Student: Here is the target, phosphorylated carbohydrates phosphatase: MSAILFGSISTLADTSELQRTAFNDAFSQHGLDWSWSREDYRSMLGSNGGAQRIADYAETRGEDVDAAAVHATKSEKFRSLLSERGATARPGVAETVEAARASGTKLGFVTTTSAENVEAVLSALAPTVAREHFDVVISADDAPQGKPDPASYQVALERLGESADDCVAVEDNEGGVAAATAAGITVVAFPNENTADGTFTSATEKVESLDPARLESLTSARS

And here is the starting design, a minibinder of 65 residues: SPFMTEKERLRALLRTLYQRAGRLRAQKHAVGGTGPRADAIEVQIQDTKRQIREAWARIAELEAQ

Predicted starting complex, target first:
């Protein structure tokens, strides 16, 4: 195994509670009498974007709200919370990064989000998971198409100088699994609470915690 | 427990309904956002929103018990 490729912010860190706090802080700043509980927030995390989520909730309450303005405030507060509180790596992520560093396995972070958000998350995870641990970091501006298109993974493989056959991708959503599969990369589904309902039929396996020895064995079985 | 079962079903339903609303909005955008096809999709969006409101109301009722 030559490289492990992490496919999103949410494969590295569970930011769900920071996101929820940022929403509630934004509501307060805008004078809204709203407070999203953990369970309520999770129920709303379909394929909708954050601004649409605010608009839909306002409608269920019969309230007229500038959803774009509230969401802009939420985004600023989310990045501020990451800076102030840090973030915690998901189960097995820190161990996987450490094992890769010890063995000389390359690490990729292959995302469709902004470079600003990538920097915020990696800074929040440091020193456990840090930007300098990654041999390649792909953000939205680095690839011509987003997932499920394979372009972000193809750019990552090119920059690493590695063959798809020698890599394993870790993804937490169906679009990311499709992207890695289309690039010819063995992919492990590592869903979170928000994506747990996915079937992940193109993934080799679905796990709740990463195991570096198991990830290594997935490329060995192909040879 | 029976309470976990009904509330769990309603929260799973909400996840499905929010995903459906997102797909329908993408479909409405893909057909140009206006016209007879878009109007038909908008009816489905409104029905999905009605079901979301009803699911939230039922969850609130259960949590008041």
């Amino acid at each position: 195994m030559s490289a492990i490729l992490f496919g999103s912010i949410s494969t590295l860190a569970d930011t769900s509670e920071l996101q929820r706090t940022a929403f509630n802080d934004a509501f307060s700043q805008h004078g809204l009498d709203w407070s999203w509980s953990r369970e309520d927030y999770r129920s709303m995390l379909g394929s909708n974007g954050g601004a649409q989520r605010i608009a839909d909730y306002a409608e269920t309450r019969g309230e007229d709200v500038d959803a774009a303005a509230v969401h802009a405030t939420k985004s600023e507060k989310f990045r501020s919370l990451l800076s102030e509180r840090g973030a915690t790596a998901r189960p097995g992520v820190a161990e996987t990064v450490e094992a890769a560093r010890a063995s000389g396995t390359k690490l990729g972070f292959v995302t469709t989000t902004s470079a600003e958000n990538v920097e915020a998350v990696l800074s929040a995870l440091a020193p456990t998971v840090a930007r300098e641990h990654f041999d390649v970091v792909i953000s939205a501006d680095d690839a011509p198409q987003g997932k499920p298109d394979p372009a972000s993974y193809q750019v990552a493989l090119e920059r690493l100088g590695e063959s798809a056959d020698d890599c394993v991708a870790v993804e937490d959503n169906e679009g990311g699994v499709a992207a890695a599969t289309a690039a010819g990369i063995t992919v492990v589904a590592f869903p979170n609470e928000n994506t747990a309902d996915g079937t992940f039929t193109s993934a080799t396996e679905k796990v709740e915690s990463l195991d570096p020895a198991r990830l290594e064995s997935l490329t060995s079985a192909r040879s | 427990s029976p309470f976990m079962t009904e509330k769990e079903r309603l929260r799973a339903l909400l996840r499905t309904l929010y995903q459906r609303a997102g797909r329908l909005r993408a479909q409405k955008h893909a057909v140009g956002g206006t016209g007879p096809r878009a109007d038909a999709i908008e009816v489905q969006i409104q029905d999905t929103k009605r079901q979301i409101r009803e699911a939230w109301a039922r969850i609130a009722e259960l949590e008041a018990q």

How does it sit on the target?

Tutor: All the structures and binding changes here are computed predictions, not experimental observations. The binder uses two helices. On the first, Arg11 lies against the target's Glu39 and forms a salt bridge with its Asp40. The binder's Leu14, Arg15, Tyr18 and Gln19 follow the target stretch from Arg42 to Gly46, and Arg25 meets the target's Gln52 and Asp56. On the second helix, Lys49 pairs with the target's Glu59, Arg53 rests on its Thr60, and Trp56 covers its Asp40 and Met44. The binder's Glu63 sits near the similarly charged Asp40.

Each mutant is compared with the parent sequence, meaning the best design so far.

Student: What does changing tyrosine 18 to glutamine do?

Tutor: It is predicted to diminish binding sharply. The tyrosine lies against the target's Ser43 and Met44, whereas the glutamine mutant cannot be placed on the target with confidence. A flexible amide is probably a poor substitute for that broad aromatic side chain.

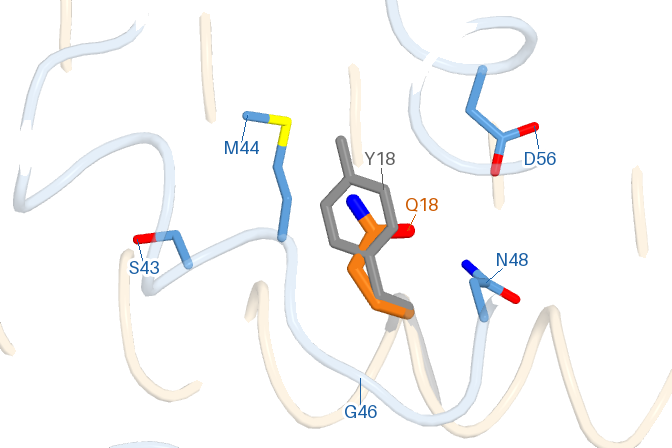
Tyrosine 18 to glutamine, overlaid on the parent's pose, with the old side chain gray, the new one orange and target residues, including Ser43 and Met44, blue. Throughout, dashed lines are the polar contacts of just the one model drawn; the text goes by what most predictions agree on, which may be fewer bonds.

Student: And arginine 25 to glutamine?

Tutor: That mutant scores below the parent sequence. The arginine leans on the target's Gln52 and makes a salt bridge with its Asp56. Neutral glutamine cannot supply that charge pairing, a likely reason for the drop, though the mutant has no reliable pose to inspect.

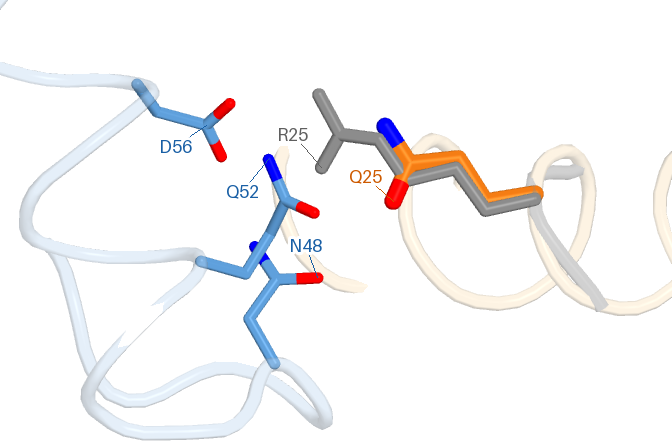
Arginine 25 to glutamine, overlaid on the parent's pose near target Gln52 and Asp56.

Student: On the second helix, what about tryptophan 56 to lysine?

Tutor: The calculation strongly disfavors it. Tryptophan spreads its ring over the target's Asp40 and Met44, and with lysine the binder's placement becomes uncertain. A positive charge might seem suited to Asp40, but the wide, flat surface apparently matters more.

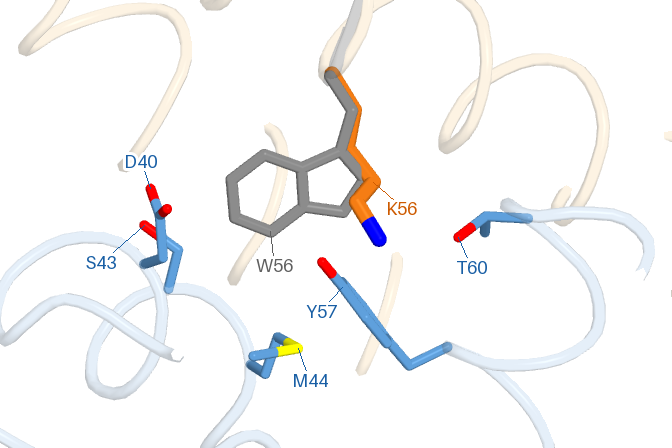
Tryptophan 56 to lysine, overlaid on the parent's pose near target Asp40 and Met44.

Student: How does glycine 22 to tyrosine fare, on the first helix?

Tutor: It ranks about level with the parent sequence and is not kept. Glycine only grazes the target's Asn48, while tyrosine settles against its Ser47 and Asn48 and hydrogen bonds to the backbone of its Lys147. Added contacts do not necessarily improve predicted binding.

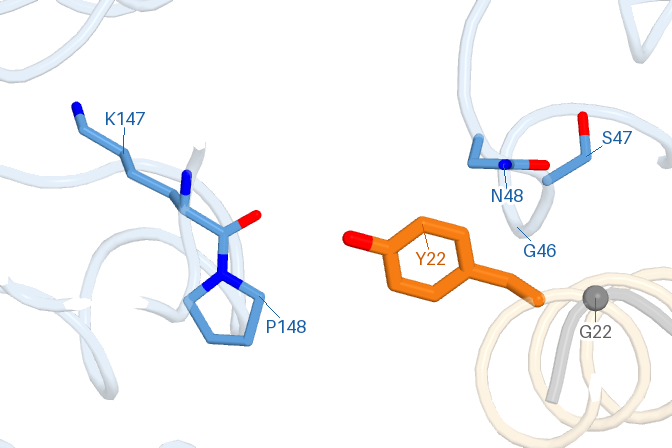
Glycine 22 to tyrosine, with target Ser47, Asn48 and Lys147.

Student: What happens with glutamate 61 to alanine?

Tutor: The predicted effect is positive, and this mutant becomes the parent sequence. Neither residue at this second-helix position keeps a steady contact with the target, so contacts do not explain the gain. Alanine may stabilize the helix, or shedding a negative charge may help near an acidic target surface.

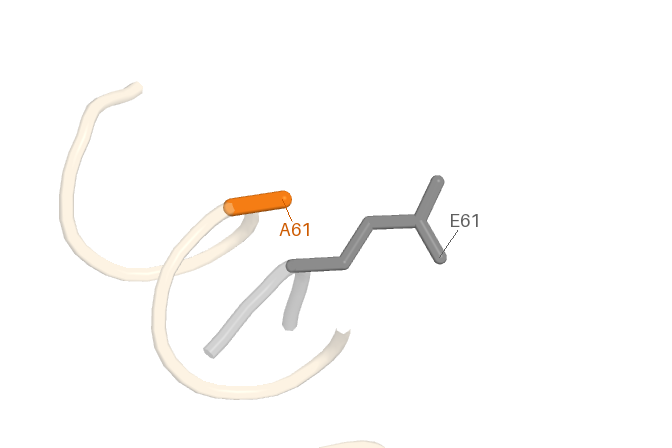
Glutamate 61 to alanine, with no target residue close enough to show.

Student: And arginine 11 to valine?

Tutor: It ranks far worse. Arginine reaches the target's acidic Glu39 and Asp40, forming a salt bridge with the latter, while the valine mutant has no dependable pose. Valine is short, uncharged and less comfortable in a helix, any of which could contribute.

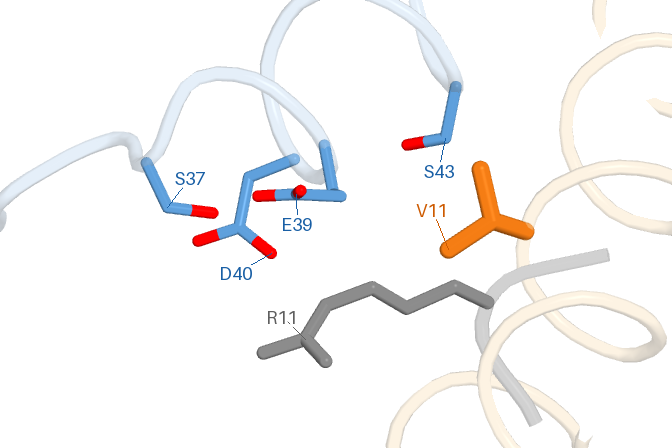
Arginine 11 to valine, with target Glu39 and Asp40.

Student: What about tryptophan 56 to threonine?

Tutor: This scores far below the parent sequence. Here the tryptophan spans the target's Asp40, Met44 and Thr60, and the mutant's position on the target is unresolved. As with lysine, losing the large ring is the likely problem.

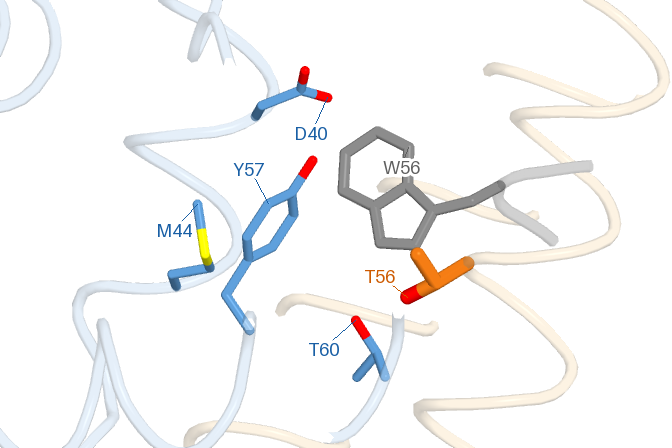
Tryptophan 56 to threonine, with target Asp40, Met44 and Thr60.

Student: On the first helix, what does arginine 23 to methionine do?

Tutor: It is predicted to boost binding, so Met23 joins Ala61 in the parent sequence. The arginine just brushes the target's Ser47, and methionine makes no consistent contact in this model. The contacts leave the improvement unexplained.

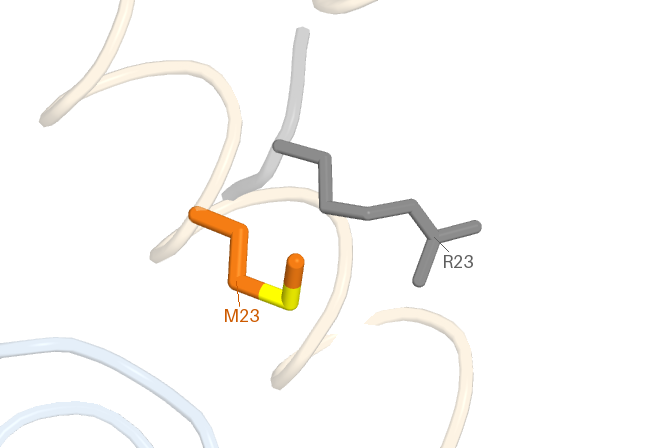
Arginine 23 to methionine, with no target residue near enough to be drawn.

Student: How does arginine 53 to tyrosine compare?

Tutor: The predicted effect is strongly negative. Both side chains rest on the target's Thr60, so that contact does not account for the difference. Arginine's positive charge may be useful near the target's Glu59, even without a steady salt bridge.

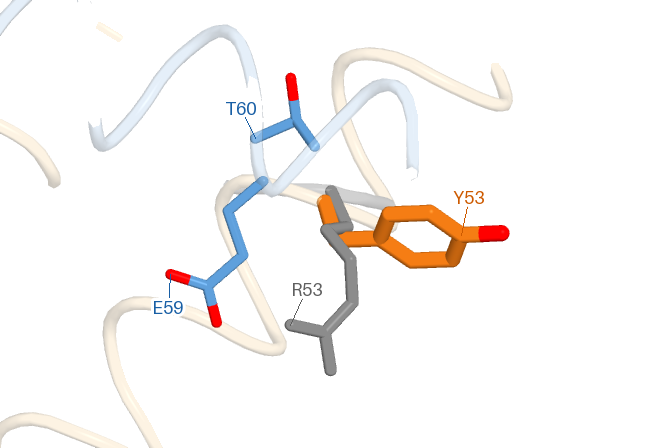
Arginine 53 to tyrosine, with target Glu59 and Thr60.

Student: And arginine 53 to glutamate?

Tutor: It also ranks far worse. Contact with the target's Thr60 remains, but elsewhere the binder's Gly22 loses a backbone hydrogen bond to the target's Asn48. Both replacements remove a positive charge, which fits an electrostatic explanation, and glutamate may also repel the target's Glu59.

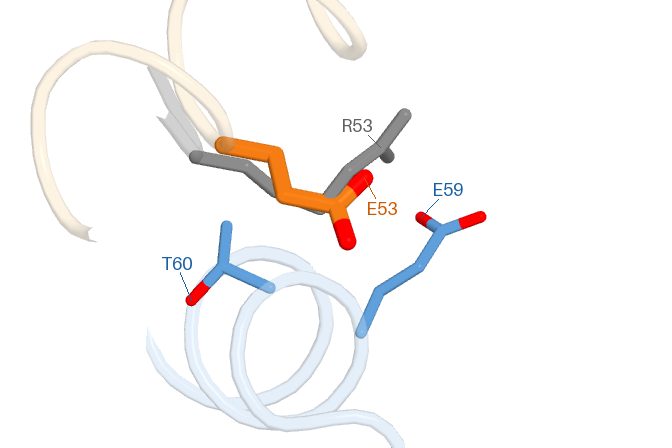
Arginine 53 to glutamate, with target Glu59 and Thr60.

Student: What is the prediction for tyrosine 18 to phenylalanine?

Tutor: It is heavily disfavored by the calculation. Phenylalanine meets the target's Met44 and Gly46, just as tyrosine does in this parent sequence, but the hydrogen bond between the backbones of binder Arg15 and target Ser43 disappears. The edit removes only a hydroxyl, so that group may help seat the helix, although the contacts do not show how.

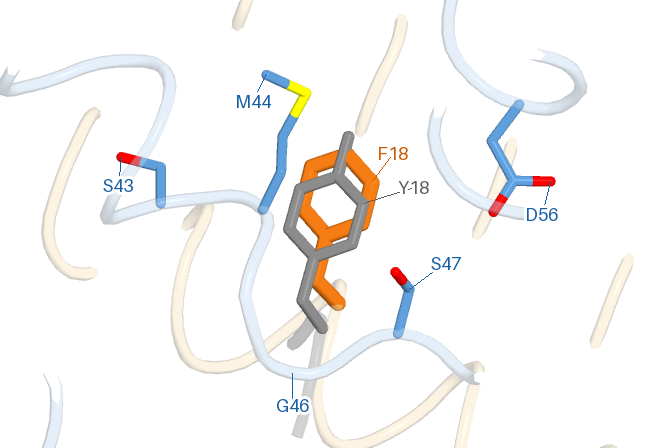
Tyrosine 18 to phenylalanine, with target Ser43, Met44 and Gly46.

Student: What does tryptophan 56 to threonine do now that the parent sequence carries Met23?

Tutor: It again scores below its parent, though by less than before. This time there is a pose to read: threonine keeps the target's Thr60 but loses its Asp40 and Met44. The binder's Leu14 also loses contact with target Ser43, and Arg15 loses its backbone hydrogen bond there. A new salt bridge from binder Arg53 to target Glu59 does not make up the difference. The tryptophan seems to help hold the neighboring helix on the target too.

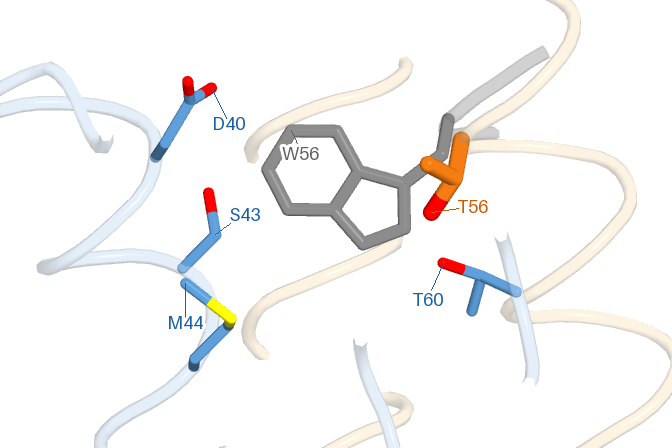
Tryptophan 56 to threonine, with target Asp40, Ser43, Met44 and Thr60.

Student: And glutamine 19 to phenylalanine?

Tutor: This mutant ranks far better and becomes the parent sequence. Glutamine only skims the target's Gly46 and Glu174, whereas phenylalanine fits against both and extends to Gly175 and Ala178. Small residues such as glycine and alanine leave room for a flat ring to come close, which probably explains the gain.

Other contacts shift as well. Binder Tyr18 picks up target Ser47, and binder Ala26 meets target Asp149. Meanwhile, the binder gives up a salt bridge from Arg15 to target Asp197 and the backbone hydrogen bond from Gly22 to target Asn48.

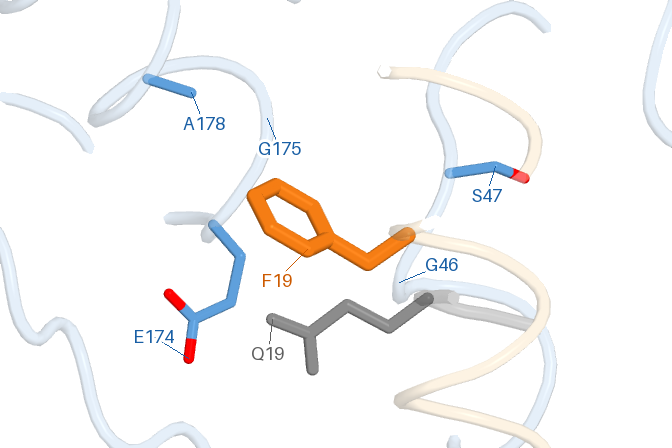
Glutamine 19 to phenylalanine, with target Gly46, Glu174, Gly175 and Ala178.

Student: How about methionine 23 to alanine?

Tutor: That edit is predicted to diminish binding. In the current parent sequence, Met23 lies against Pro148 in a target loop, which alanine can scarcely reach. A longer nonpolar side chain appears to suit the proline ring, and methionine stays.

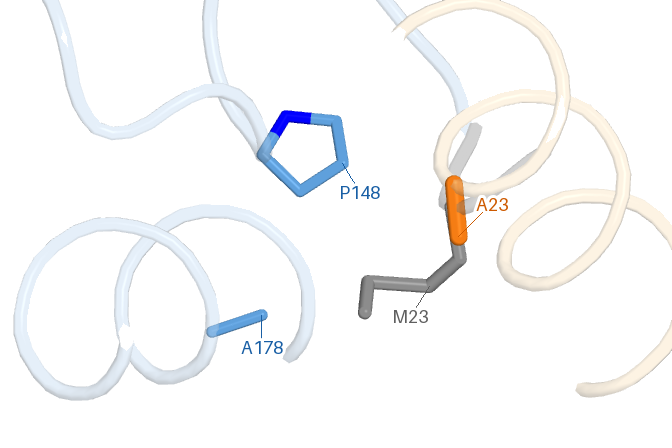
Methionine 23 to alanine, with target Pro148 and Ala178.

Student: What does tyrosine 18 to leucine do?

Tutor: It scores far below the parent sequence. Tyrosine covers the target's Met44, Gly46 and Ser47, while leucine retains only Met44. Binder Arg15 loses its contact with target Arg42 and its backbone hydrogen bond to Ser43, and binder Trp56 trades target Ser43 for Tyr57. Taken with glutamine and phenylalanine, this suggests the position needs the ring and the hydroxyl together.

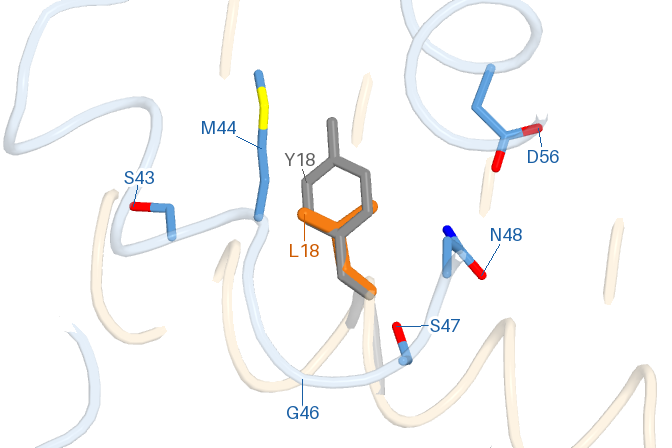
Tyrosine 18 to leucine, with target Met44, Gly46 and Ser47.

Student: Farther along the first helix, what about histidine 29 to arginine?

Tutor: The predicted effect is roughly neutral, and histidine stays. It sits against the target's Gln145 and hydrogen bonds to it, while arginine makes only glancing contact with the target's Gln145, Gly146 and Asp149. Binder Tyr18 also loses target Ser47. Either these interactions contribute little, or the added positive charge offsets their loss.

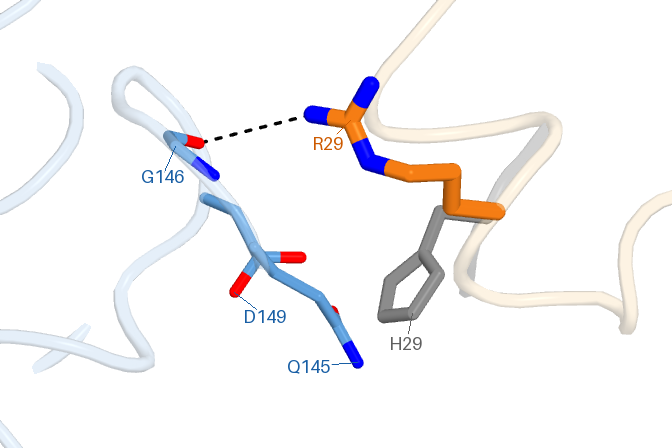
Histidine 29 to arginine, with target Gln145, Gly146 and Asp149.

Student: And leucine 14 to alanine?

Tutor: The calculation disfavors it. Leucine presses against the target's Ser43, which alanine hardly reaches. Binder Tyr18 gains contact with that serine, but Trp56 loses it, and Arg15 loses both its backbone hydrogen bond there and its contact with target Arg42. Leucine's bulk probably helps keep this part of the interface aligned.

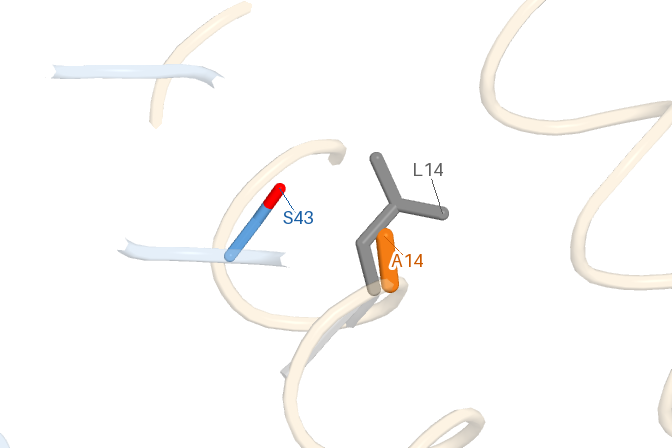
Leucine 14 to alanine, with target Ser43.

Student: Which design comes out best overall?

Tutor: The one combining glutamate 61 to alanine, arginine 23 to methionine and glutamine 19 to phenylalanine. It ranks far better than the start, and its interface is predicted with confidence. Its sequence is: SPFMTEKERLRALLRTLYFRAGMLRAQKHAVGGTGPRADAIEVQIQDTKRQIREAWARIAALEAQ

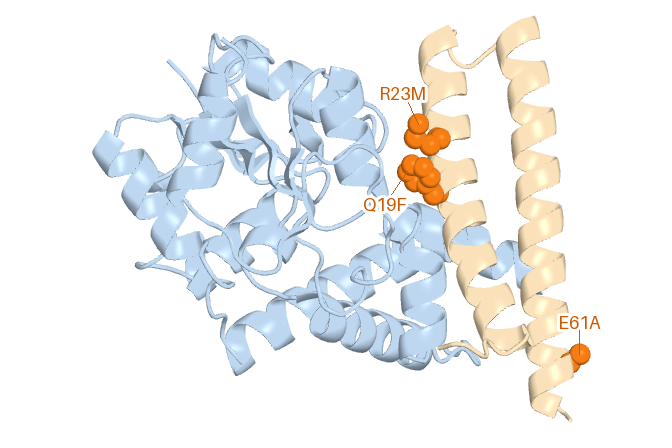
The final complex, with the target pale blue, the binder pale orange and the side chains that differ from the start as orange spheres.

Student: So what does this target want from a binder?

Tutor: The predictions favor an aromatic center, with the binder's Tyr18 and Trp56 around the target's Met44, and Phe19 against the target's Gly46, Glu174, Gly175 and Ala178. Beside these, they favor nonpolar side chains with some reach: Leu14 at the target's Ser43 and Met23 at its Pro148.

They also favor positive charge along the target's acidic helices, with Arg11 at target Asp40, Arg25 at target Asp56 and Arg53 near target Glu59 and Thr60. Away from the contacts, alanine is preferred to glutamate at binder position 61, while tyrosine at 22 and arginine at 29 make little difference.

The edits to avoid, by these predictions, are removing the arginines at 11, 25 or 53, shrinking Leu14, Met23 or Trp56, and replacing Tyr18, even with something as similar as phenylalanine.